Designing a nanobody against a BolA family protein

A surface that mixes arginines and lysines with greasy side chains poses a chemical problem: a binder must cover the nonpolar parts without stranding the charges away from water. Such a site, built from helices, strands and loops, lies on a BolA family transcriptional regulator from unclassified Candidatus Gracilibacteria. The structures and binding effects described here are inferred by computation, not observed in experiments.

Target sequence: MNNLYIEVEKRLRNVFGENVNIDFHDEKGDGKHFYLYIVSDIFEGKSRVERSKVVYSLLDDLLKTDYIHALRLKLKTNSEIIN

Starting nanobody: QVQLQESGGGLVQAGGSLRLSCAASGSTSSIDVMGWYRQAPGKEREFVAGITLEGLTIYADSVKGRFTISRDNAKNTVYLQMNSLKPEDTAVYYCAVGDMLLTGSGIRLSDDLNYWGQGTQVTVSS

A model of the two together, with the target as the first chain:
Amino acid sequence: MNNLYIEVEKRLRNVFGENVNIDFHDEKGDGKHFYLYIVSDIFEGKSRVERSKVVYSLLDDLLKTDYIHALRLKLKTNSEIIN
Amino acid sequence: QVQLQESGGGLVQAGGSLRLSCAASGSTSSIDVMGWYRQAPGKEREFVAGITLEGLTIYADSVKGRFTISRDNAKNTVYLQMNSLKPEDTAVYYCAVGDMLLTGSGIRLSDDLNYWGQGTQVTVSS
């Protein structure tokens, strides 16, 4: 389990790029409820559901096996955070 | 803070319909998703339906085809039209706001208790 952060970060950066703005952390301190913040123009033109599906496709095995019990998402484009 | 005001609950016979409303007020600019959860006696709260800022909808499998979520952009209000009601739909229905949430069973509305309404009782008699 202590490799969860390394594995998640690796998967995300492989898709979103090495320099992408990502924050992934245990938000309740219980090793189960995580928060994921990504700012990427890959999300441009995508609805909140479509953006969530992109992330889900990358992490679904970790969710289905309960390594991540719940993942709260904040998925933005660069233009969305300027304002 | 966000304030949520639910209405529209009540007693209805099986096969009947109800329409729930939830008006959001206060600091609404950060709301990505609005939706509904429900809690039956002795059970955990469960996701029912959610609607994004873009108007895209998400439903729990147990209500798909019977319930319809919609929103009125001018009033910051979401509605849950519940048709073909069954006794197992009996619960307190909570309006909620939050982020998208991923679980092992799919995409949901975040279960953030800081943004829950007081709830409205729906009772479906057999």

Numbering is sequential along each chain and follows no antibody scheme. In the starting model, the nanobody's D32 (CDR1), E54 (CDR2) and D99 (CDR3) form salt bridges, while its CDR3 residues M100 and L102 pair their backbones with a target strand. This design is the first running best, and every substitution is in the nanobody.

1. With D32->S and L101->F, predicted affinity is much lower. D32 had formed salt bridges with target R48 and K76, and L101 had rested on target A70, L71 and R72. Serine removes a charge and phenylalanine adds bulk, but the mutant has no reliable pose to show which matters.

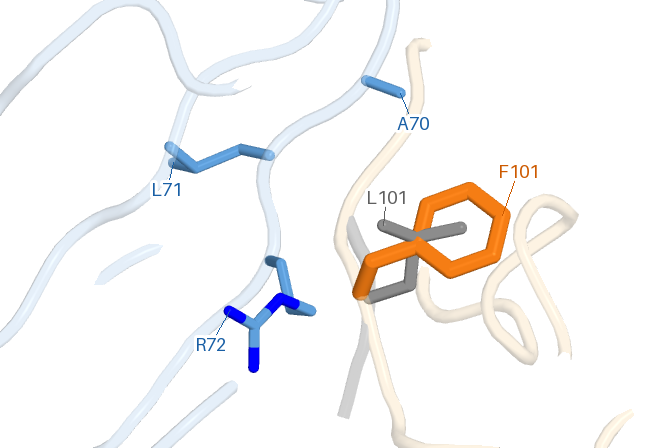
L101->F beside target A70, L71 and R72, with the old side chain gray, the new one orange and the target's residues blue. Each close-up shows one of several predicted models, with close polar atoms joined by dashes; the text goes by what most predictions agree on, which may be fewer bonds.

2. The pair D32->N and L102->N is predicted to be strongly deleterious. L102 had filled a hydrophobic patch formed by target V55, Y56, L63, L71 and L73. No dependable pose emerges, but a polar amide probably suits that patch poorly, and asparagine at 32 cannot form salt bridges.

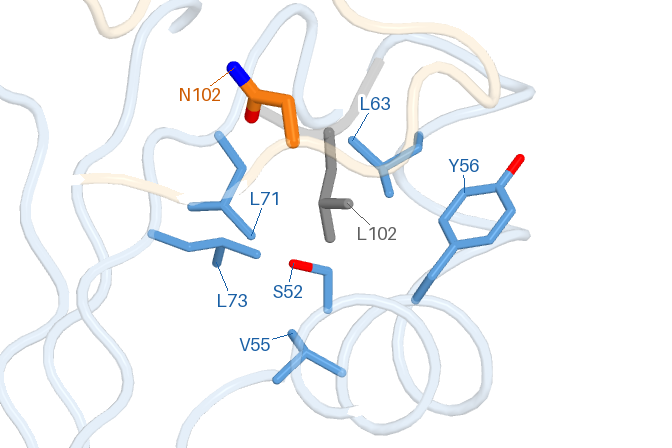
L102->N, overlaid on the earlier pose, near target V55, Y56, L63, L71 and L73.

3. A mutant carrying L56->Q and L102->W is inferior by the score, and its placement is uncertain. Glutamine replaces a CDR2 leucine that lay against target V49. Tryptophan keeps position 102 hydrophobic but may be too large for the patch.

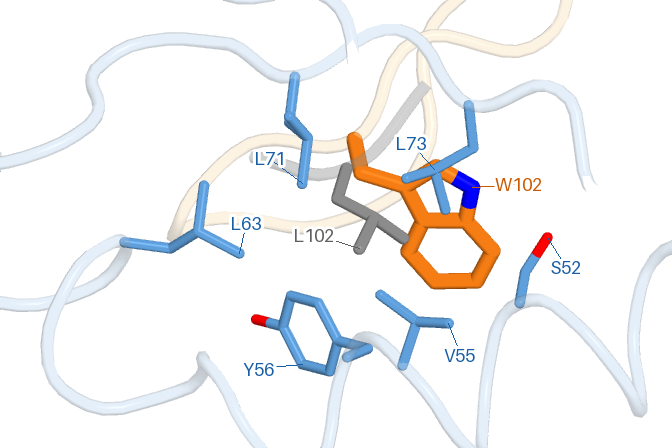
L102->W among target S52, V55, Y56, L63, L71 and L73.

4. Together, D99->G, L101->I and S110->N are predicted to be severely damaging. All three original CDR3 residues touched target R72, and D99 formed salt bridges with both it and target K74. Losing that carboxylate is a plausible cause, though the mutant cannot be placed with confidence.

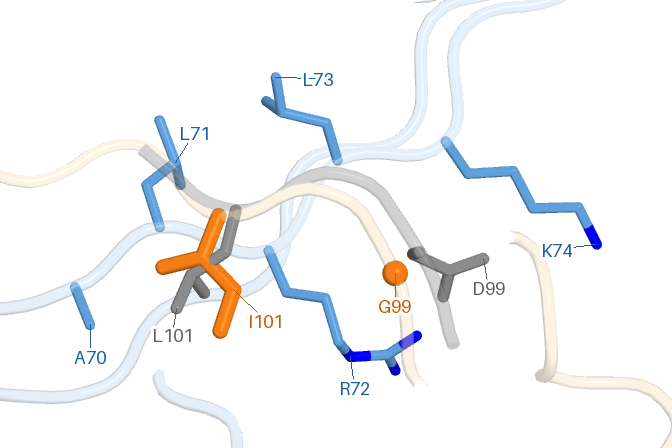
L101->I and D99->G along target A70, L71, R72, L73 and K74.

5. When L101->W accompanies L102->M, predicted affinity is far lower. Both leucines lay along the target strand around L71. Their replacements are still nonpolar, suggesting that shape also matters, but no trustworthy pose is available to confirm this.

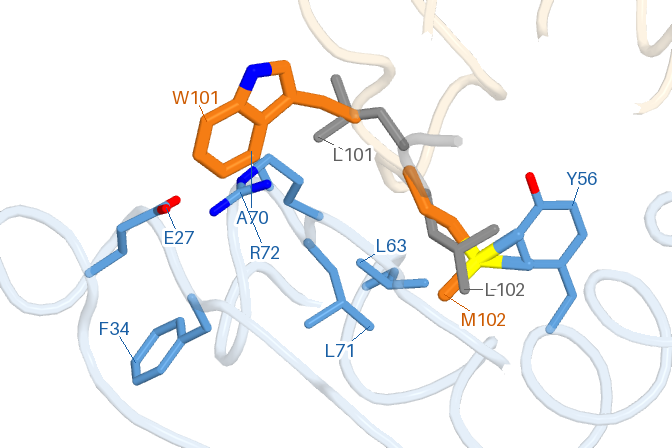
L102->M and L101->W near target F34, Y56, L63, A70, L71 and R72.

6. Combining T52->R with G106->R is predicted to be highly deleterious. The original residues only grazed target V49 and Y56, respectively. The binding mode becomes uncertain; two long cations may crowd the interface or be repelled by an already basic surface.

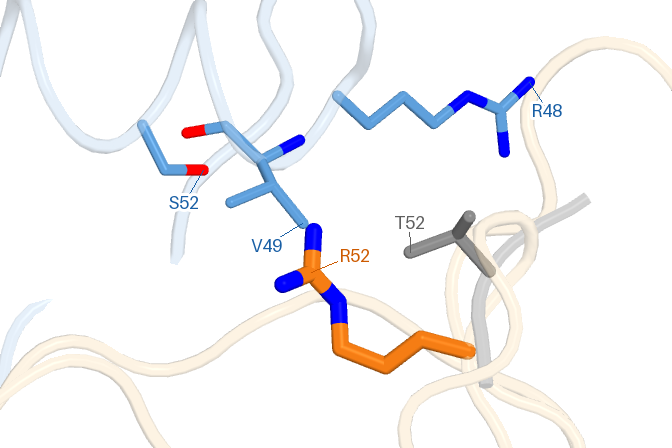
T52->R beside target R48, V49 and S52.

7. The mutant with E54->S and D99->E is far inferior by the score and lacks a credible pose. Serine cannot reproduce the salt bridge from E54 to target R48. Glutamate at 99 preserves the charge that faced target R72 and K74, but its extra methylene may misplace it.

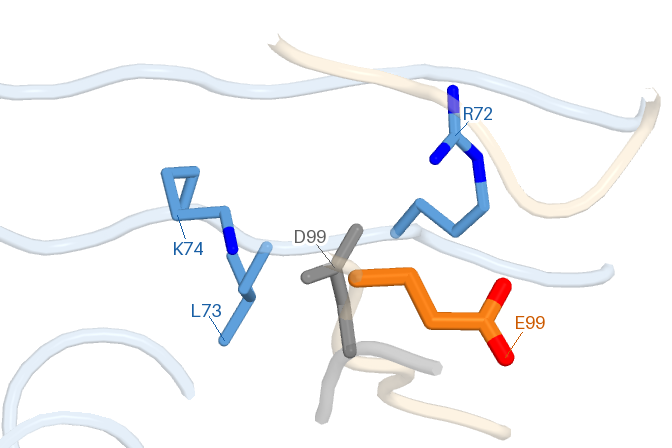
D99->E next to target R72, L73 and K74.

8. Introducing L53->Y and G104->E is predicted to be beneficial. In CDR2, L53 scarcely reached target R48, whereas tyrosine packs against it, as a flat ring can against arginine. E104, like the glycine, only skims the target. Elsewhere, nanobody S30 gains a backbone hydrogen bond to target K76, and nanobody D112 a salt bridge with target K28, although positions 99 and 101 lose some packing. Both substitutions enter the running best.

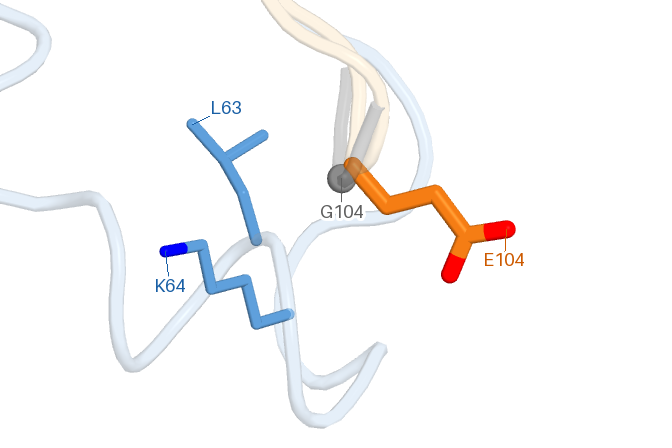
G104->E near target L63 and K64.

9. With E54->D and L101->W, predicted affinity is lower. The shorter aspartate keeps a hydrogen bond to the backbone of target R48 but loses the salt bridge, and the bond from nanobody S30 to target K76 disappears. Tryptophan extends the packing at 101 from target R72 to A70 and L71, which apparently does not compensate.

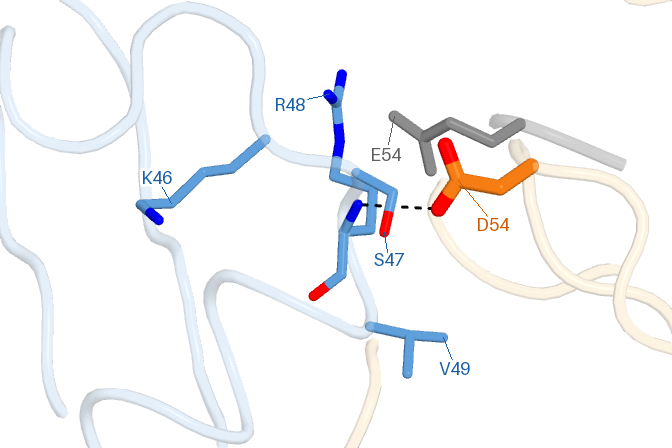
E54->D beside target K46, S47, R48 and V49.

10. The CDR3 pair T103->N and L113->P is predicted to be advantageous. Position 103 brushes target Y56, L63 and H69 both before and after, and 113 has no lasting contact in either form. Proline might stiffen the loop, but the contacts do not explain the gain. This mutant becomes the running best.

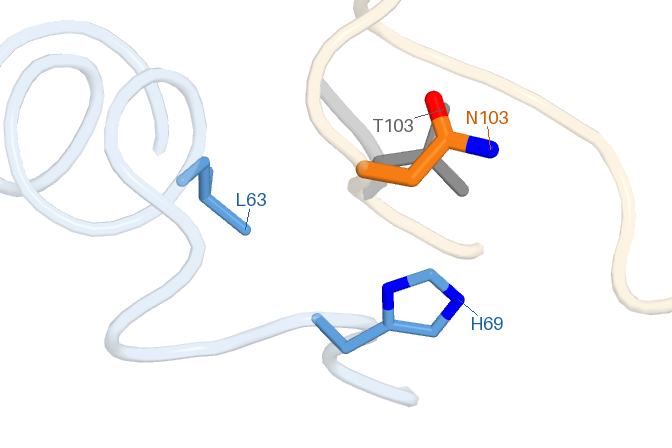
T103->N near target L63 and H69.

11. A mutant combining I58->F, L102->I and E104->R is superior by the score. E104 sat near a like charge, target D66; arginine removes that presumed repulsion and packs against target K64. I102 retains leucine's hydrophobic contacts and backbone bond to target L71, while F58 in CDR2 makes no stable contact. Nanobody S30 gains a hydrogen bond to target R48, and positions 100 and 101 lose some packing overall. Charge relief is a reasonable but unisolated explanation, and all three substitutions are carried forward.

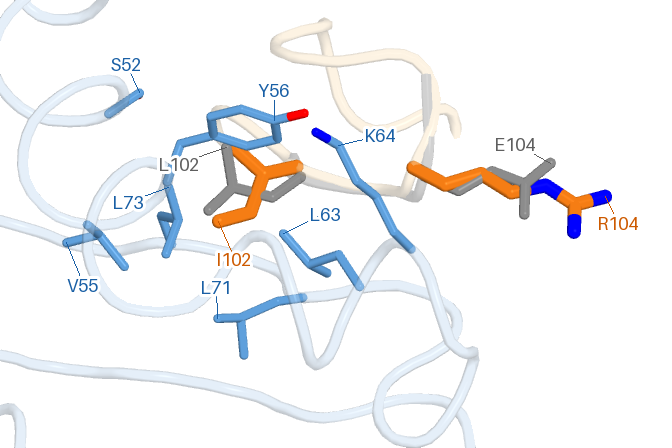
L102->I and E104->R with target V55, Y56, L63, K64, L71 and L73.

12. For D99->Y with R104->W, predicted affinity is much lower. Tyrosine still lies against target R72 but forfeits the salt bridges to it and to K74, and nanobody S30 loses its hydrogen bonds. W104 keeps the contact with target K64 and adds a backbone hydrogen bond to target Y56, seemingly too little in return.

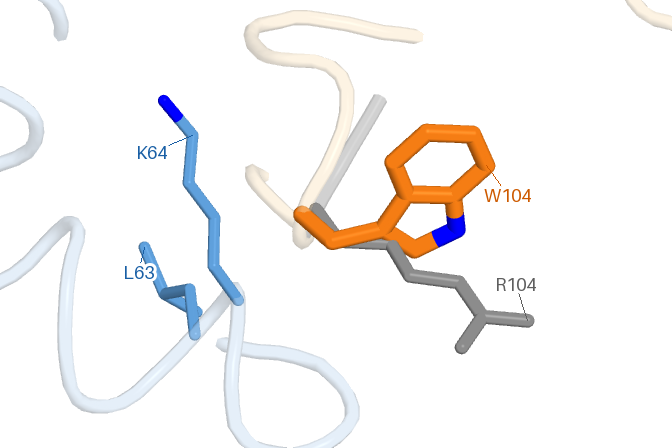
R104->W beside target L63 and K64.

13. Pairing D99->E with I102->V is predicted to be very damaging. Glutamate keeps both salt bridges, so charge alone does not secure a good result. The smaller valine no longer reaches target V55, and nanobody S30 and Y53 lose contacts with target R48. Small changes in length may unsettle the wider interface.

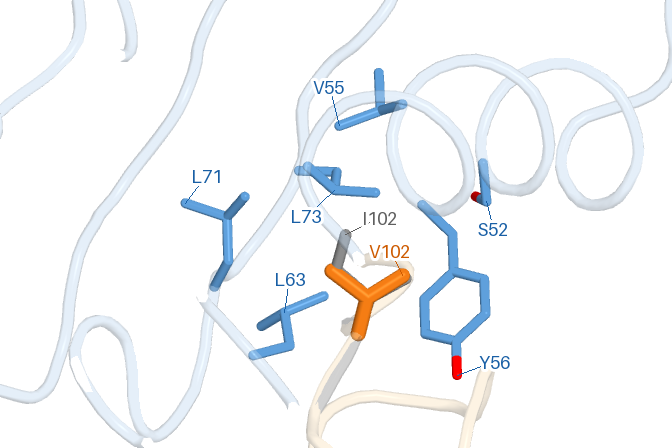
I102->V among target S52, V55, Y56, L63, L71 and L73.

14. The mutant with G106->L, S110->D and D112->N is greatly inferior by the score. In the running best, S110 hydrogen-bonds to target R72, and D112 holds the same arginine by a salt bridge and a backbone hydrogen bond. D110 merely rests against it, while N112 and L106 make no persistent target contact. Moving the negative charge thus appears to dismantle a specific arrangement.

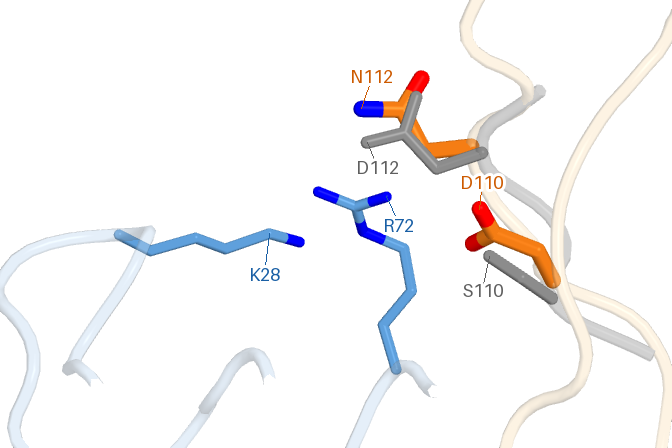
D112->N and S110->D near target K28 and R72.

15. Applied together, D99->I and S110->G are predicted to be deleterious. Isoleucine packs against target Y35, R72 and L73 but forms no salt bridges, and glycine lacks the hydroxyl that bonded to R72. Nonpolar contact seems a poor exchange for these polar partners.

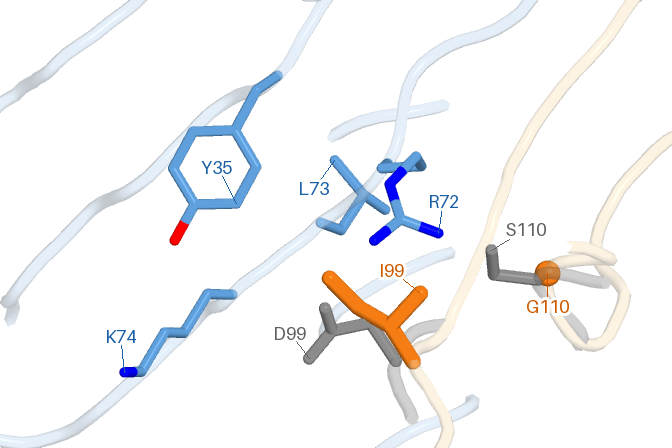
D99->I and S110->G with target Y35, R72, L73 and K74.

16. With S27->T and S110->G, predicted affinity is lower. Position 27 in CDR1 has no sustained target contact either way, so suspicion falls on the lost hydrogen bond from 110 to target R72. Packing also shifts: nanobody M100 and I107 reach target V49, while L101 leaves target A70 and I102 leaves target V55.

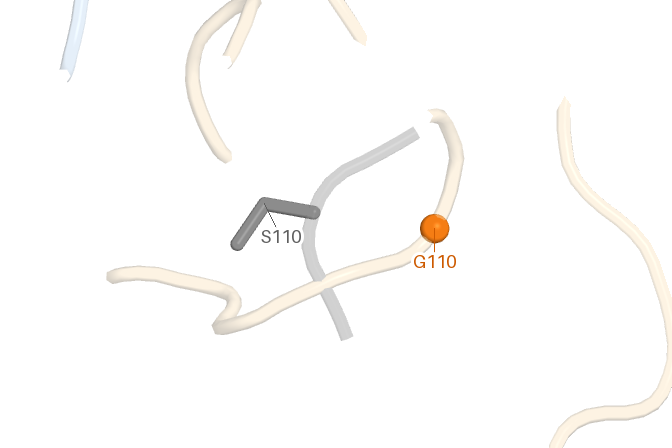
S110->G, with the old binder overlaid on the new pose and no target residue near enough to draw.

17. The combination of D32->N, E54->S and N103->T is predicted to be strongly damaging, and it yields no reliable pose. The reversion at 103 affects a marginal contact. The other substitutions remove both carboxylates that paired with target R48, one of which also served K76, and are the likelier cause.

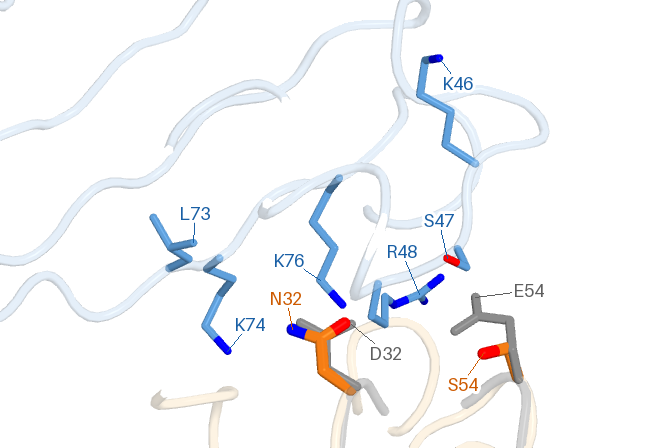
D32->N and E54->S, overlaid on the earlier pose, near target S47, R48 and K76.

18. A mutant bearing S30->P and M100->Q is far inferior by the score. Proline has neither a hydroxyl nor a backbone NH, and serine's contacts with target R48, K76 and E80 vanish. Nanobody D32 also loses both salt bridges, and Y53 its packing on target R48. Q100 keeps the backbone bond to target L73 and adds a hydrogen bond to target S52, which suggests that the harm lies mainly in CDR1.

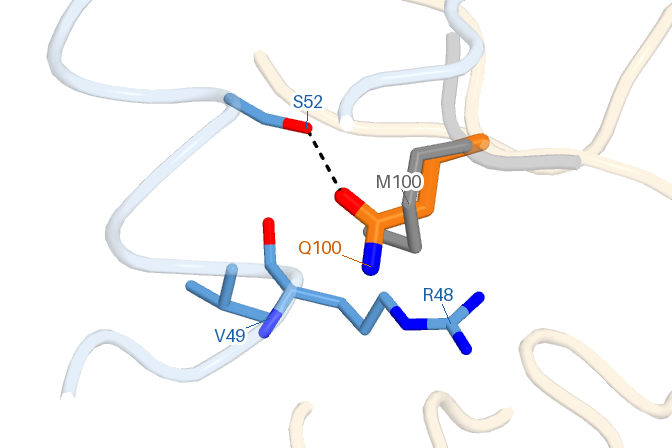
M100->Q beside target R48, V49 and S52.

The best design overall is mutant 11, which differs from the start by L53->Y, I58->F, L102->I, T103->N, G104->R and L113->P. Its predicted affinity is much higher than the starting nanobody's, and its interface is modelled with confidence.

Final nanobody: QVQLQESGGGLVQAGGSLRLSCAASGSTSSIDVMGWYRQAPGKEREFVAGITYEGLTFYADSVKGRFTISRDNAKNTVYLQMNSLKPEDTAVYYCAVGDMLINRSGIRLSDDPNYWGQGTQVTVSS

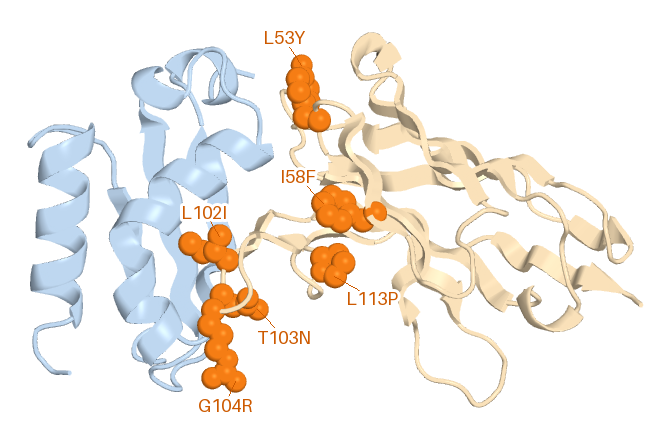
The final complex, with the target pale blue, the nanobody pale orange and side chains that differ from the start as orange spheres.

The predictions favor a hydrophobic anchor flanked by well-placed polar partners, although no substitution was tested alone. The anchor is leucine or isoleucine at nanobody position 102, seated among target V55, Y56, L63, L71 and L73. The backbones of 100 and 102 pair with target L73 and L71, with nanobody L101 and I107 supplying further packing.

For target R48 and K76, the favored partners are the nanobody's serine at 30 and aspartate at 32, with tyrosine at 53 and glutamate at 54 also engaging R48. For target R72, they are aspartates at 99 and 112 and serine at 110, with D99 also reaching K74. Negative charge is not favored everywhere: near target D66, the best design has arginine at 104.

The predictions argue against neutralizing or resizing the carboxylates at 32, 54, 99 and 112, against polar, bulky or smaller residues at 102, and against replacing the serines at 30 and 110. Aromatic rings at 101 and paired arginines at 52 and 106 likewise appear only in mutants with lower predicted affinity.